Scientist: The target is a PucR family transcriptional regulator from Rubrobacter.

Target sequence: MSPEPQDLDRLLGDLGGSEVLDGFAALISPLERYDREHNSDLAKTLRVYFESNANASEAAQRLYLHRNSLNYRLLRVQSITGLDLGDPKAKLALQLGLLRATERDRANEPQHPQQVAGNGDRNSQG

Starting binder: MDSFEIFEKVLQMIINGEDTKKIEKFYKKQYKELLKTASKQDKLIIPAFVNFLEKLIKKIEAQ

Predicted structure:
């Protein structure tokens, strides 16, 4: 048995690299803007929360936060996005938006020393 | 039908290989009706689902 983390990461990268999720990524944009303006990491907090199967105690542990600090951050996420994390539709929409936004950030990171020449203009400008 | 039920139905229609024009007619009509009485939150969410389905259908038609 040798499942490689890169196999899952590659599958998620393919989905997140697709423009079909751009509408969901727009739901994350206010959170990303807030994080830039306030030097915060609420988008990361939300991502870890969903990766923890929406378990606040587990997410707090992974983020090295007290449970109350995590809960406060999640309330701010709801205020900024206008979306209720208890609503299944909002949860799905935000998860897909984060998937798209995360892959856009990875695709734009300079640690890809040289993307293949002629990779075209598939930059995440749009 | 709520927005989740519409979304799941469309995915099943795609999996079943139904005609894409029929699929587009279905979800556009359903979401248009939902938007008439949508909550403040659903008015943010429904356009994201519609955008996804529009782009997904375009990819299917390009094959």
């Amino acid at each position: 048995m040798s499942p490689e983390p890169q196999d899952l990461d590659r599958l998620l990268g393919d989905l997140g690299g697709s423009e079909v999720l751009d509408g969901f990524a727009a739901l994350i944009s206010p959170l990303e803007r807030y994080d830039r303006e306030h030097n915060s990491d609420l988008a990361k907090t939300l991502r870890v929360y969903f990766e923890s199967n929406a378990n606040a105690s587990e997410a707090a542990q992974r983020l090295y936060l007290h449970r109350n600090s995590l809960n406060y951050r999640l309330l701010r996420v709801q205020s900024i996005t206008g979306l209720d994390l208890g609503d299944p539709k909002a949860k799905l929409a935000l998860q897909l938006g984060l998937l798209r936004a995360t892959e856009r950030d990875r695709a734009n990171e300079p640690q890809h020393p040289q993307q293949v020449a002629g990779n075209g203009d598939r930059n995440s400008q749009g | 039908m709520d927005s989740f039920e519409i979304f799941e139905k469309v995915l099943q229609m795609i999996i079943n290989g139904e005609d894409t024009k029929k699929i587009e007619k279905f979800y556009k009509k359903q979401y248009k009706e939902l938007l008439k009485t949508a909550s403040k939150q659903d008015k943010l969410i429904i356009p994201a689902f519609v955008n996804f389905l529009e782009k997904l259908i375009k990819k299917i038609e390009a094959q």

Colleague: All the structures and outcomes here are computed predictions, untested by experiment.

Scientist: I'm worried that F4I with A48G might wreck binding. Should I be?

Colleague: Yes, binding is predicted to worsen. In the binder's first helix, I4 keeps target K89 and L92 but loses P88. In its third helix, A48 rests against target F24 and L27, whereas glycine only grazes G23 and F24. Glycine may also loosen the helix, but either mutation could be responsible.

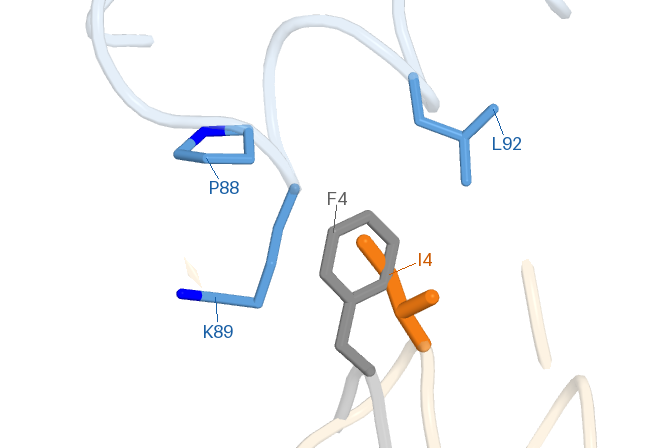
F4I beside target P88, K89 and L92, with the old side chain gray, the new one orange and target residues blue. These views use one predicted model apiece and draw its polar contacts as dashes; the text counts only contacts that most of the models share.

Scientist: How does Q41L with F49Y fare against the starting design?

Colleague: Far worse, with no reliable predicted placement on the target. Binder Q41 originally hydrogen-bonds to target D87 and the D84 backbone, which leucine's side chain cannot do. Binder F49 starts against target F24 and L92, but where tyrosine would sit is uncertain.

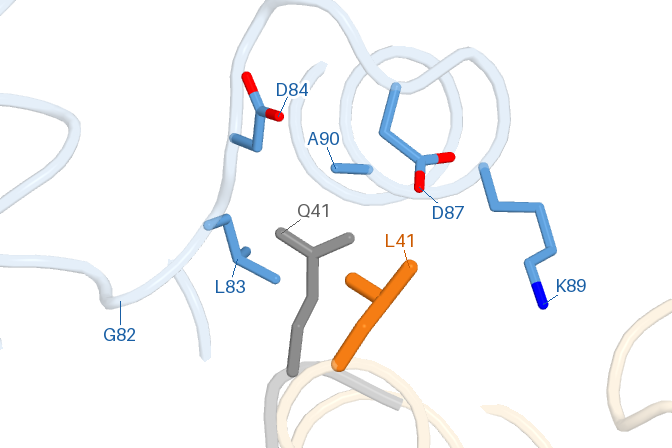
Q41L with target L83, D84, D87 and their neighbours.

Scientist: Does F4Y with A48K make the binder stickier?

Colleague: No, it is predicted to be far less sticky, with no dependable pose. Lysine puts a long, charged side chain where binder A48 meets hydrophobic target F24 and L27. That seems a poor match, though the added hydroxyl at binder position 4 could also matter.

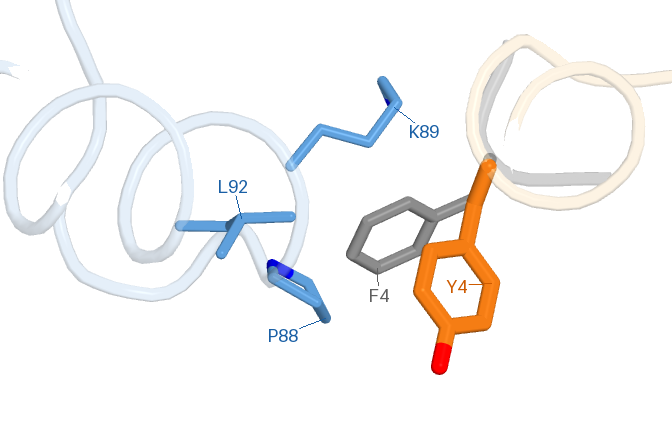
F4Y laid onto the earlier design's pose, beside target P88, K89 and L92.

Scientist: Should I worry about F49Q with E54D?

Colleague: No, predicted binding is about the same, so the starting design stays. Binder Q49 keeps target F24 but loses L92, while position 54 has no lasting contact either way. New contacts elsewhere, including binder F7 with target F24, may compensate.

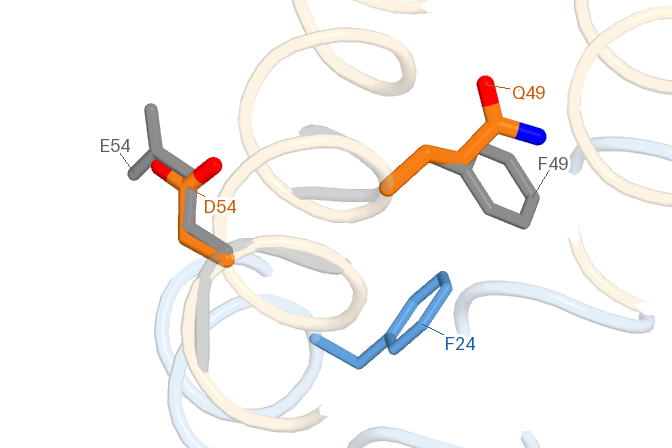
F49Q and E54D with target F24, the old binder laid onto the new pose.

Scientist: Briefly, how does F4M alone compare?

Colleague: It fares far better in the predictions and becomes the best design so far. Binder M4 retains target K89 and L92 and gives up P88. Flexible methionine may fit there more comfortably than a rigid ring, but the contacts alone don't explain the gain.

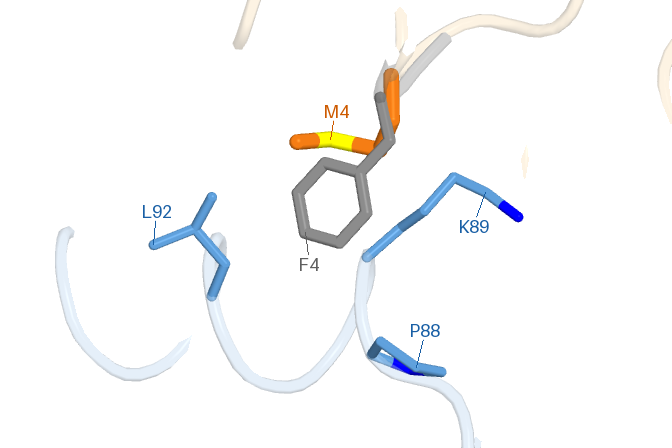
F4M beside target P88, K89 and L92.

Scientist: Does adding L44M and F49Y make that design stickier?

Colleague: No, it is modelled as about equally sticky, and neither mutation is kept. Binder L44 lies against target G82 and L83, while methionine only brushes L27, T81 and L83. Binder Y49 preserves the contacts with target F24 and L92 and adds a hydrogen bond to the K89 backbone. A loss and a gain may cancel.

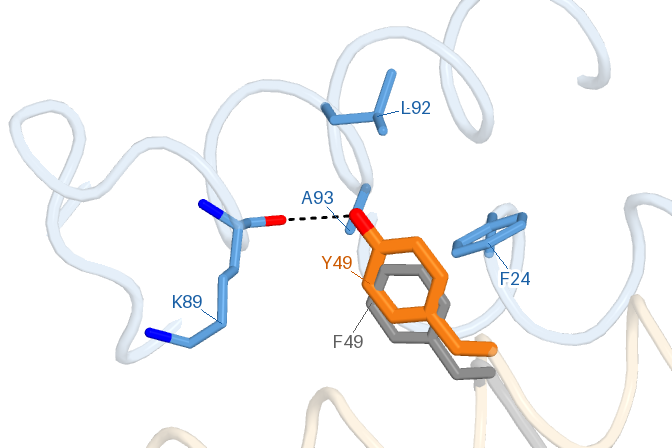
F49Y among target F24, K89, L92 and A93.

Scientist: Could L44I with K55F damage binding?

Colleague: Yes, it is predicted to be far worse. Binder I44 still meets target G82 and L83. F55 stays against target E19 and V20 but loses lysine's salt bridge to D22 and hydrogen bond to the E19 backbone, which may be the greater cost. Binder K59 also loses target V20.

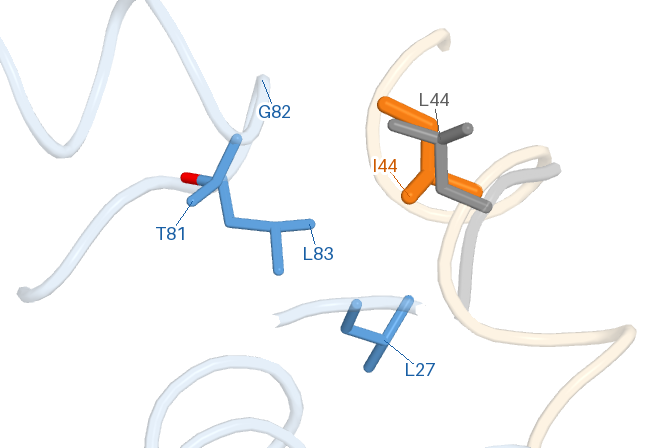
L44I beside target L27, T81, G82 and L83.

Scientist: How does N51E with L53F fare against the best design so far?

Colleague: It is predicted to fare better, and both mutations carry forward. Binder N51 hydrogen-bonds to the backbone of target G23, whereas E51 only skims D22 and G23. Position 53 has no steady contact before or after. The benefit may be indirect, since binder F7, D42 and F52 gain packing against target L92, K89 and L15, respectively.

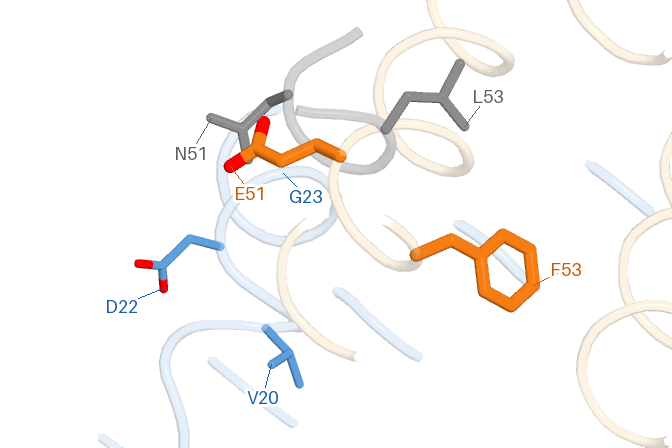
N51E and L53F with target V20, D22 and G23.

Scientist: Is the binder stickier with F52G?

Colleague: No, it is expected to be far less sticky. Binder F52 nestles among target L15, V20, L21 and F24, and glycine leaves just a faint contact with V20. Removing the ring probably uncovers this hydrophobic patch.

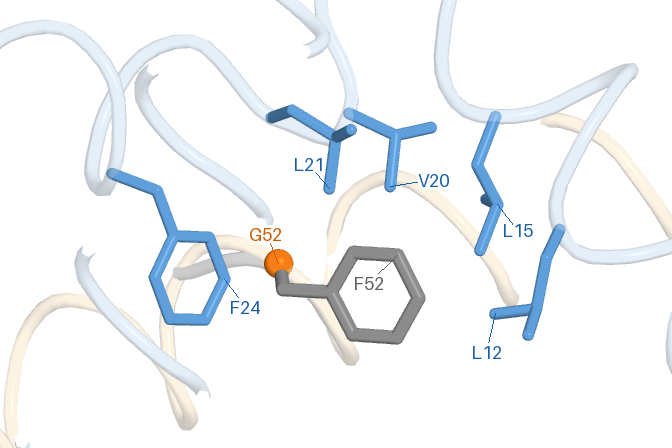
F52G with target L12, L15, V20, L21 and F24.

Scientist: Should I be concerned about L44K with F49L?

Colleague: Yes, predicted binding worsens greatly. Binder position 44 trades target L83 for G82, and position 49 keeps F24 but loses L92. Binder F52 also loses target L15. Reduced hydrophobic contact is a plausible cause, though the mutations' shares are unclear.

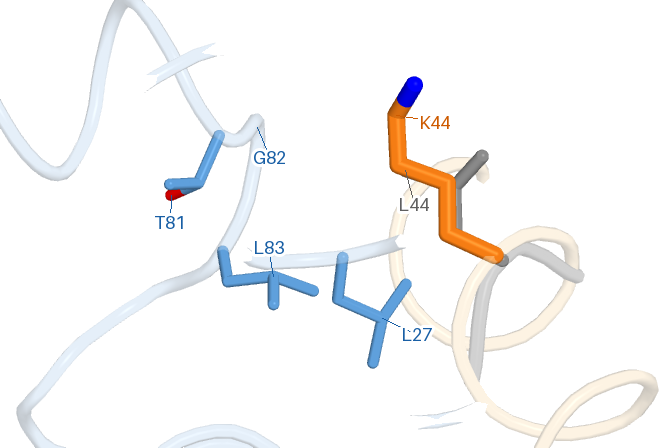
L44K beside target L27, T81, G82 and L83.

Scientist: How does the design with Q41P and I45W compare?

Colleague: It fares far worse, and no trustworthy pose is predicted. Proline cannot make binder Q41's hydrogen bonds to target D84 and D87, and it may disturb the helix. Tryptophan may be too large for the space binder I45 occupies against target L83, K89 and A90.

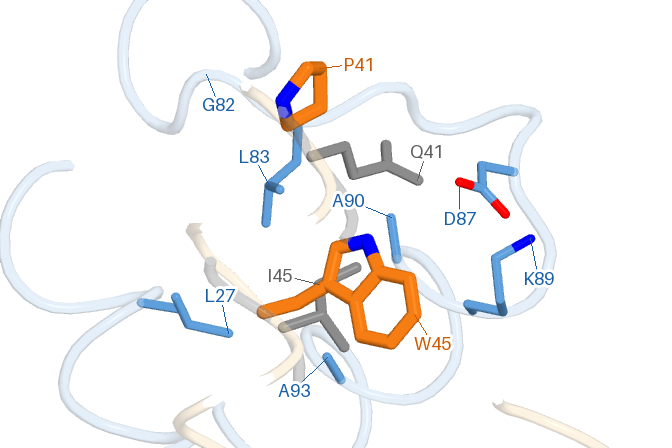
I45W and Q41P with target residues including L83, D87, K89 and A90.

Scientist: Does Q12E with F49Q make it stickier?

Colleague: No, the prediction is less sticky. In the first helix, binder position 12 loses its light touch on target P3, and Q49 again keeps F24 without L92. The earlier design containing F49Q comes out about even, so Q12E or the changed background may account for the difference.

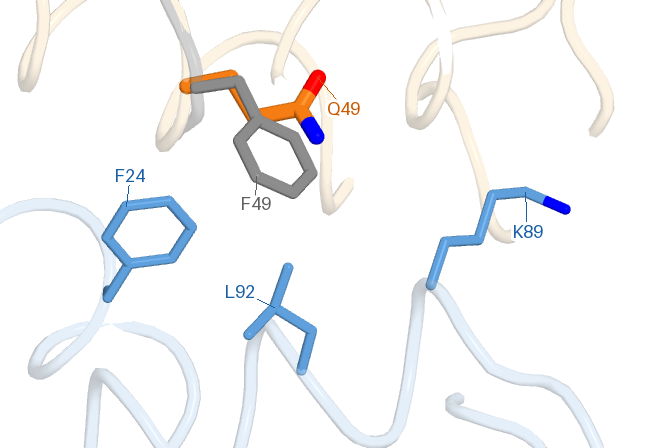
F49Q beside target F24, K89 and L92.

Scientist: I'm worried L44D might wreck binding. Should I be?

Colleague: Yes, the computed result is far worse. Binder L44 leans on target L83, while aspartate hardly reaches L27. A short, charged side chain seems poorly suited to these nonpolar neighbours.

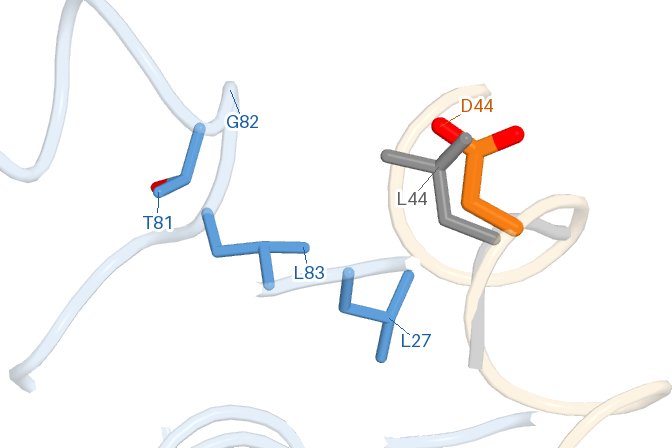
L44D beside target L27, T81, G82 and L83.

Scientist: How does D42A with F52L fare?

Colleague: Far worse, by prediction. Alanine removes binder D42's salt bridge to target K89, along with its unfavorable closeness to D87. Binder L52 still reaches target L15, V20, L21 and F24. The lost salt bridge is a likely contributor, but leucine may also fill that patch less fully.

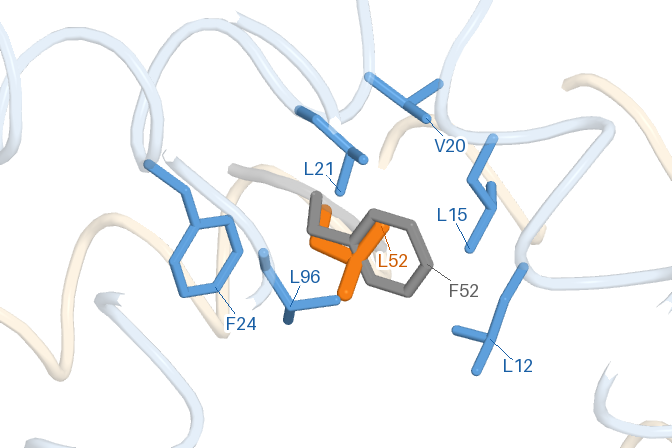
F52L among target residues including L15, V20, L21 and F24.

Scientist: Do L44V and K55L make the binder stickier?

Colleague: No, it is modelled as far less sticky. Binder V44 keeps target L83, but L55 retains only V20, losing E19 and the D22 salt bridge. Binder F49 also slips off target L92. As with K55F, the missing charge may matter, though both designs also alter position 44.

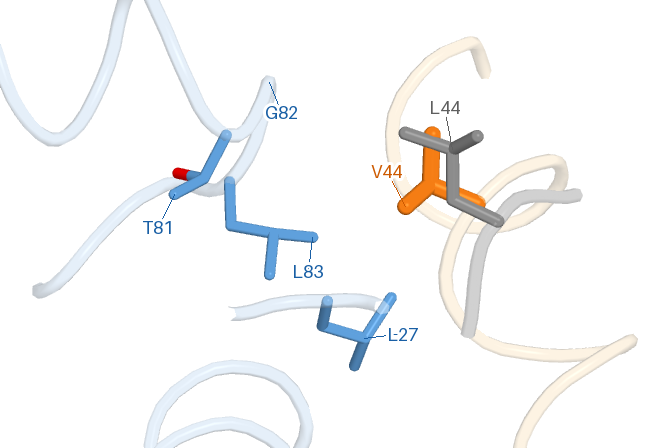
L44V beside target L27, T81, G82 and L83.

Scientist: Is F7L with E51L a threat to binding?

Colleague: Yes, binding is predicted to weaken. Binder F7 sits against target L92, which the smaller leucine scarcely reaches. Binder position 51 keeps only its slight touch on target G23, and K55 switches its salt bridge from target D22 to E19. Either mutation could contribute.

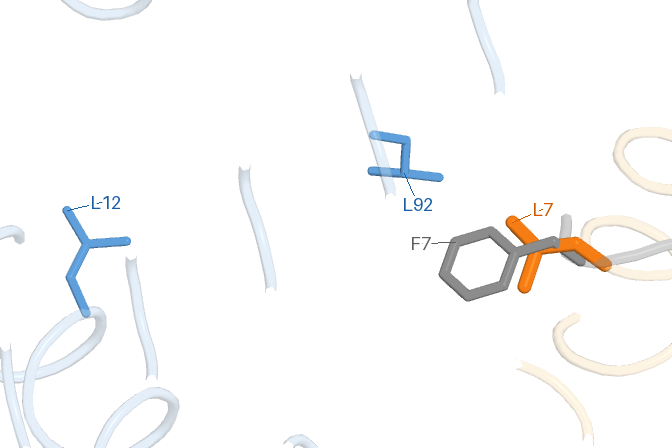
F7L with target L12 and L92.

Scientist: How does S3A with I6V compare with the best design so far?

Colleague: It fares better in the predictions, and both mutations are kept. Binder S3 only grazes target K89, whereas alanine settles against it. Alanine also favors helices, which may help. Binder position 6 has no steady target contact either way, but an indirect contribution remains possible.

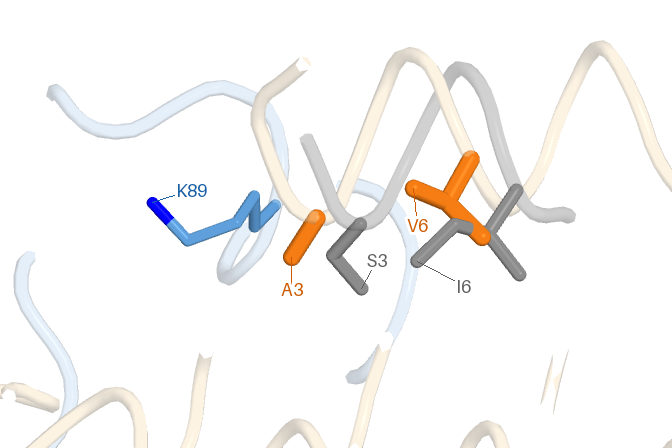
S3A and I6V with target K89.

Scientist: Does F7M with K59M make it stickier?

Colleague: No, it is predicted to be far less sticky. Binder M7 still meets target L92, and M59 still meets V20. Binder D42 loses its packing against target K89, while K55 gains some against E19. These small shifts don't explain so large a drop.

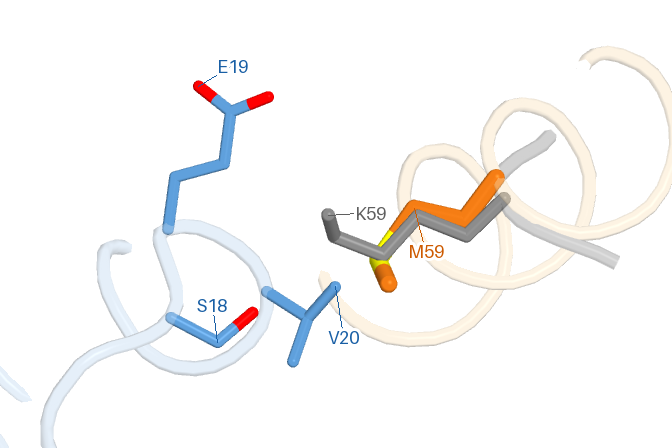
K59M beside target S18, E19 and V20.

Scientist: Which design is best overall?

Colleague: The one carrying S3A, F4M, I6V, N51E and L53F. It is predicted to be far better than the start, with a confidently modelled interface.

Its sequence: MDAMEVFEKVLQMIINGEDTKKIEKFYKKQYKELLKTASKQDKLIIPAFVEFFEKLIKKIEAQ

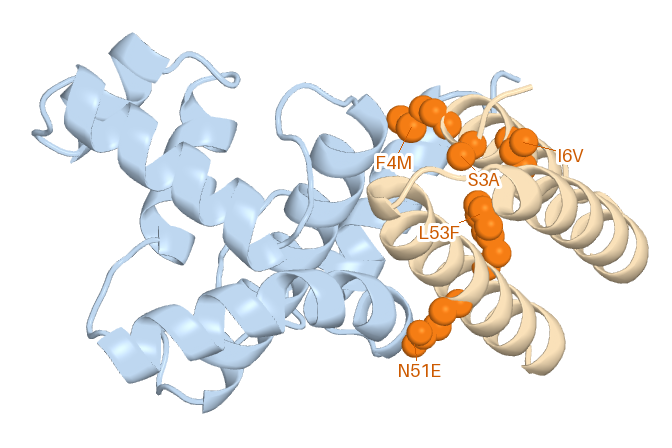
The whole final complex, with the target pale blue, the binder pale orange and side chains that differ from the start as orange spheres.

Scientist: What does this target want from a binder?

Colleague: The predictions favor a hydrophobic face on the binder's third helix. Single mutations support a large nonpolar residue at 52, covering target L15, V20, L21 and F24, and a nonpolar one such as leucine at 44, against target L83. Paired mutations suggest, less firmly, keeping binder I45, a small A48 and an aromatic ring at 49.

Around that face, they favor keeping the polar partners: binder Q41 with target D84 and D87, binder D42 with target K89, and binder K55 with target D22. On the first helix, methionine at 4 gives the clearest predicted gain, and with A3 and F7 it covers target K89 and L92.

The clearest things to avoid are glycine at binder position 52 and aspartate at 44. Designs that put lysine or tryptophan into the hydrophobic face, or remove those polar partners, are also predicted to do far worse, although each carries a second mutation.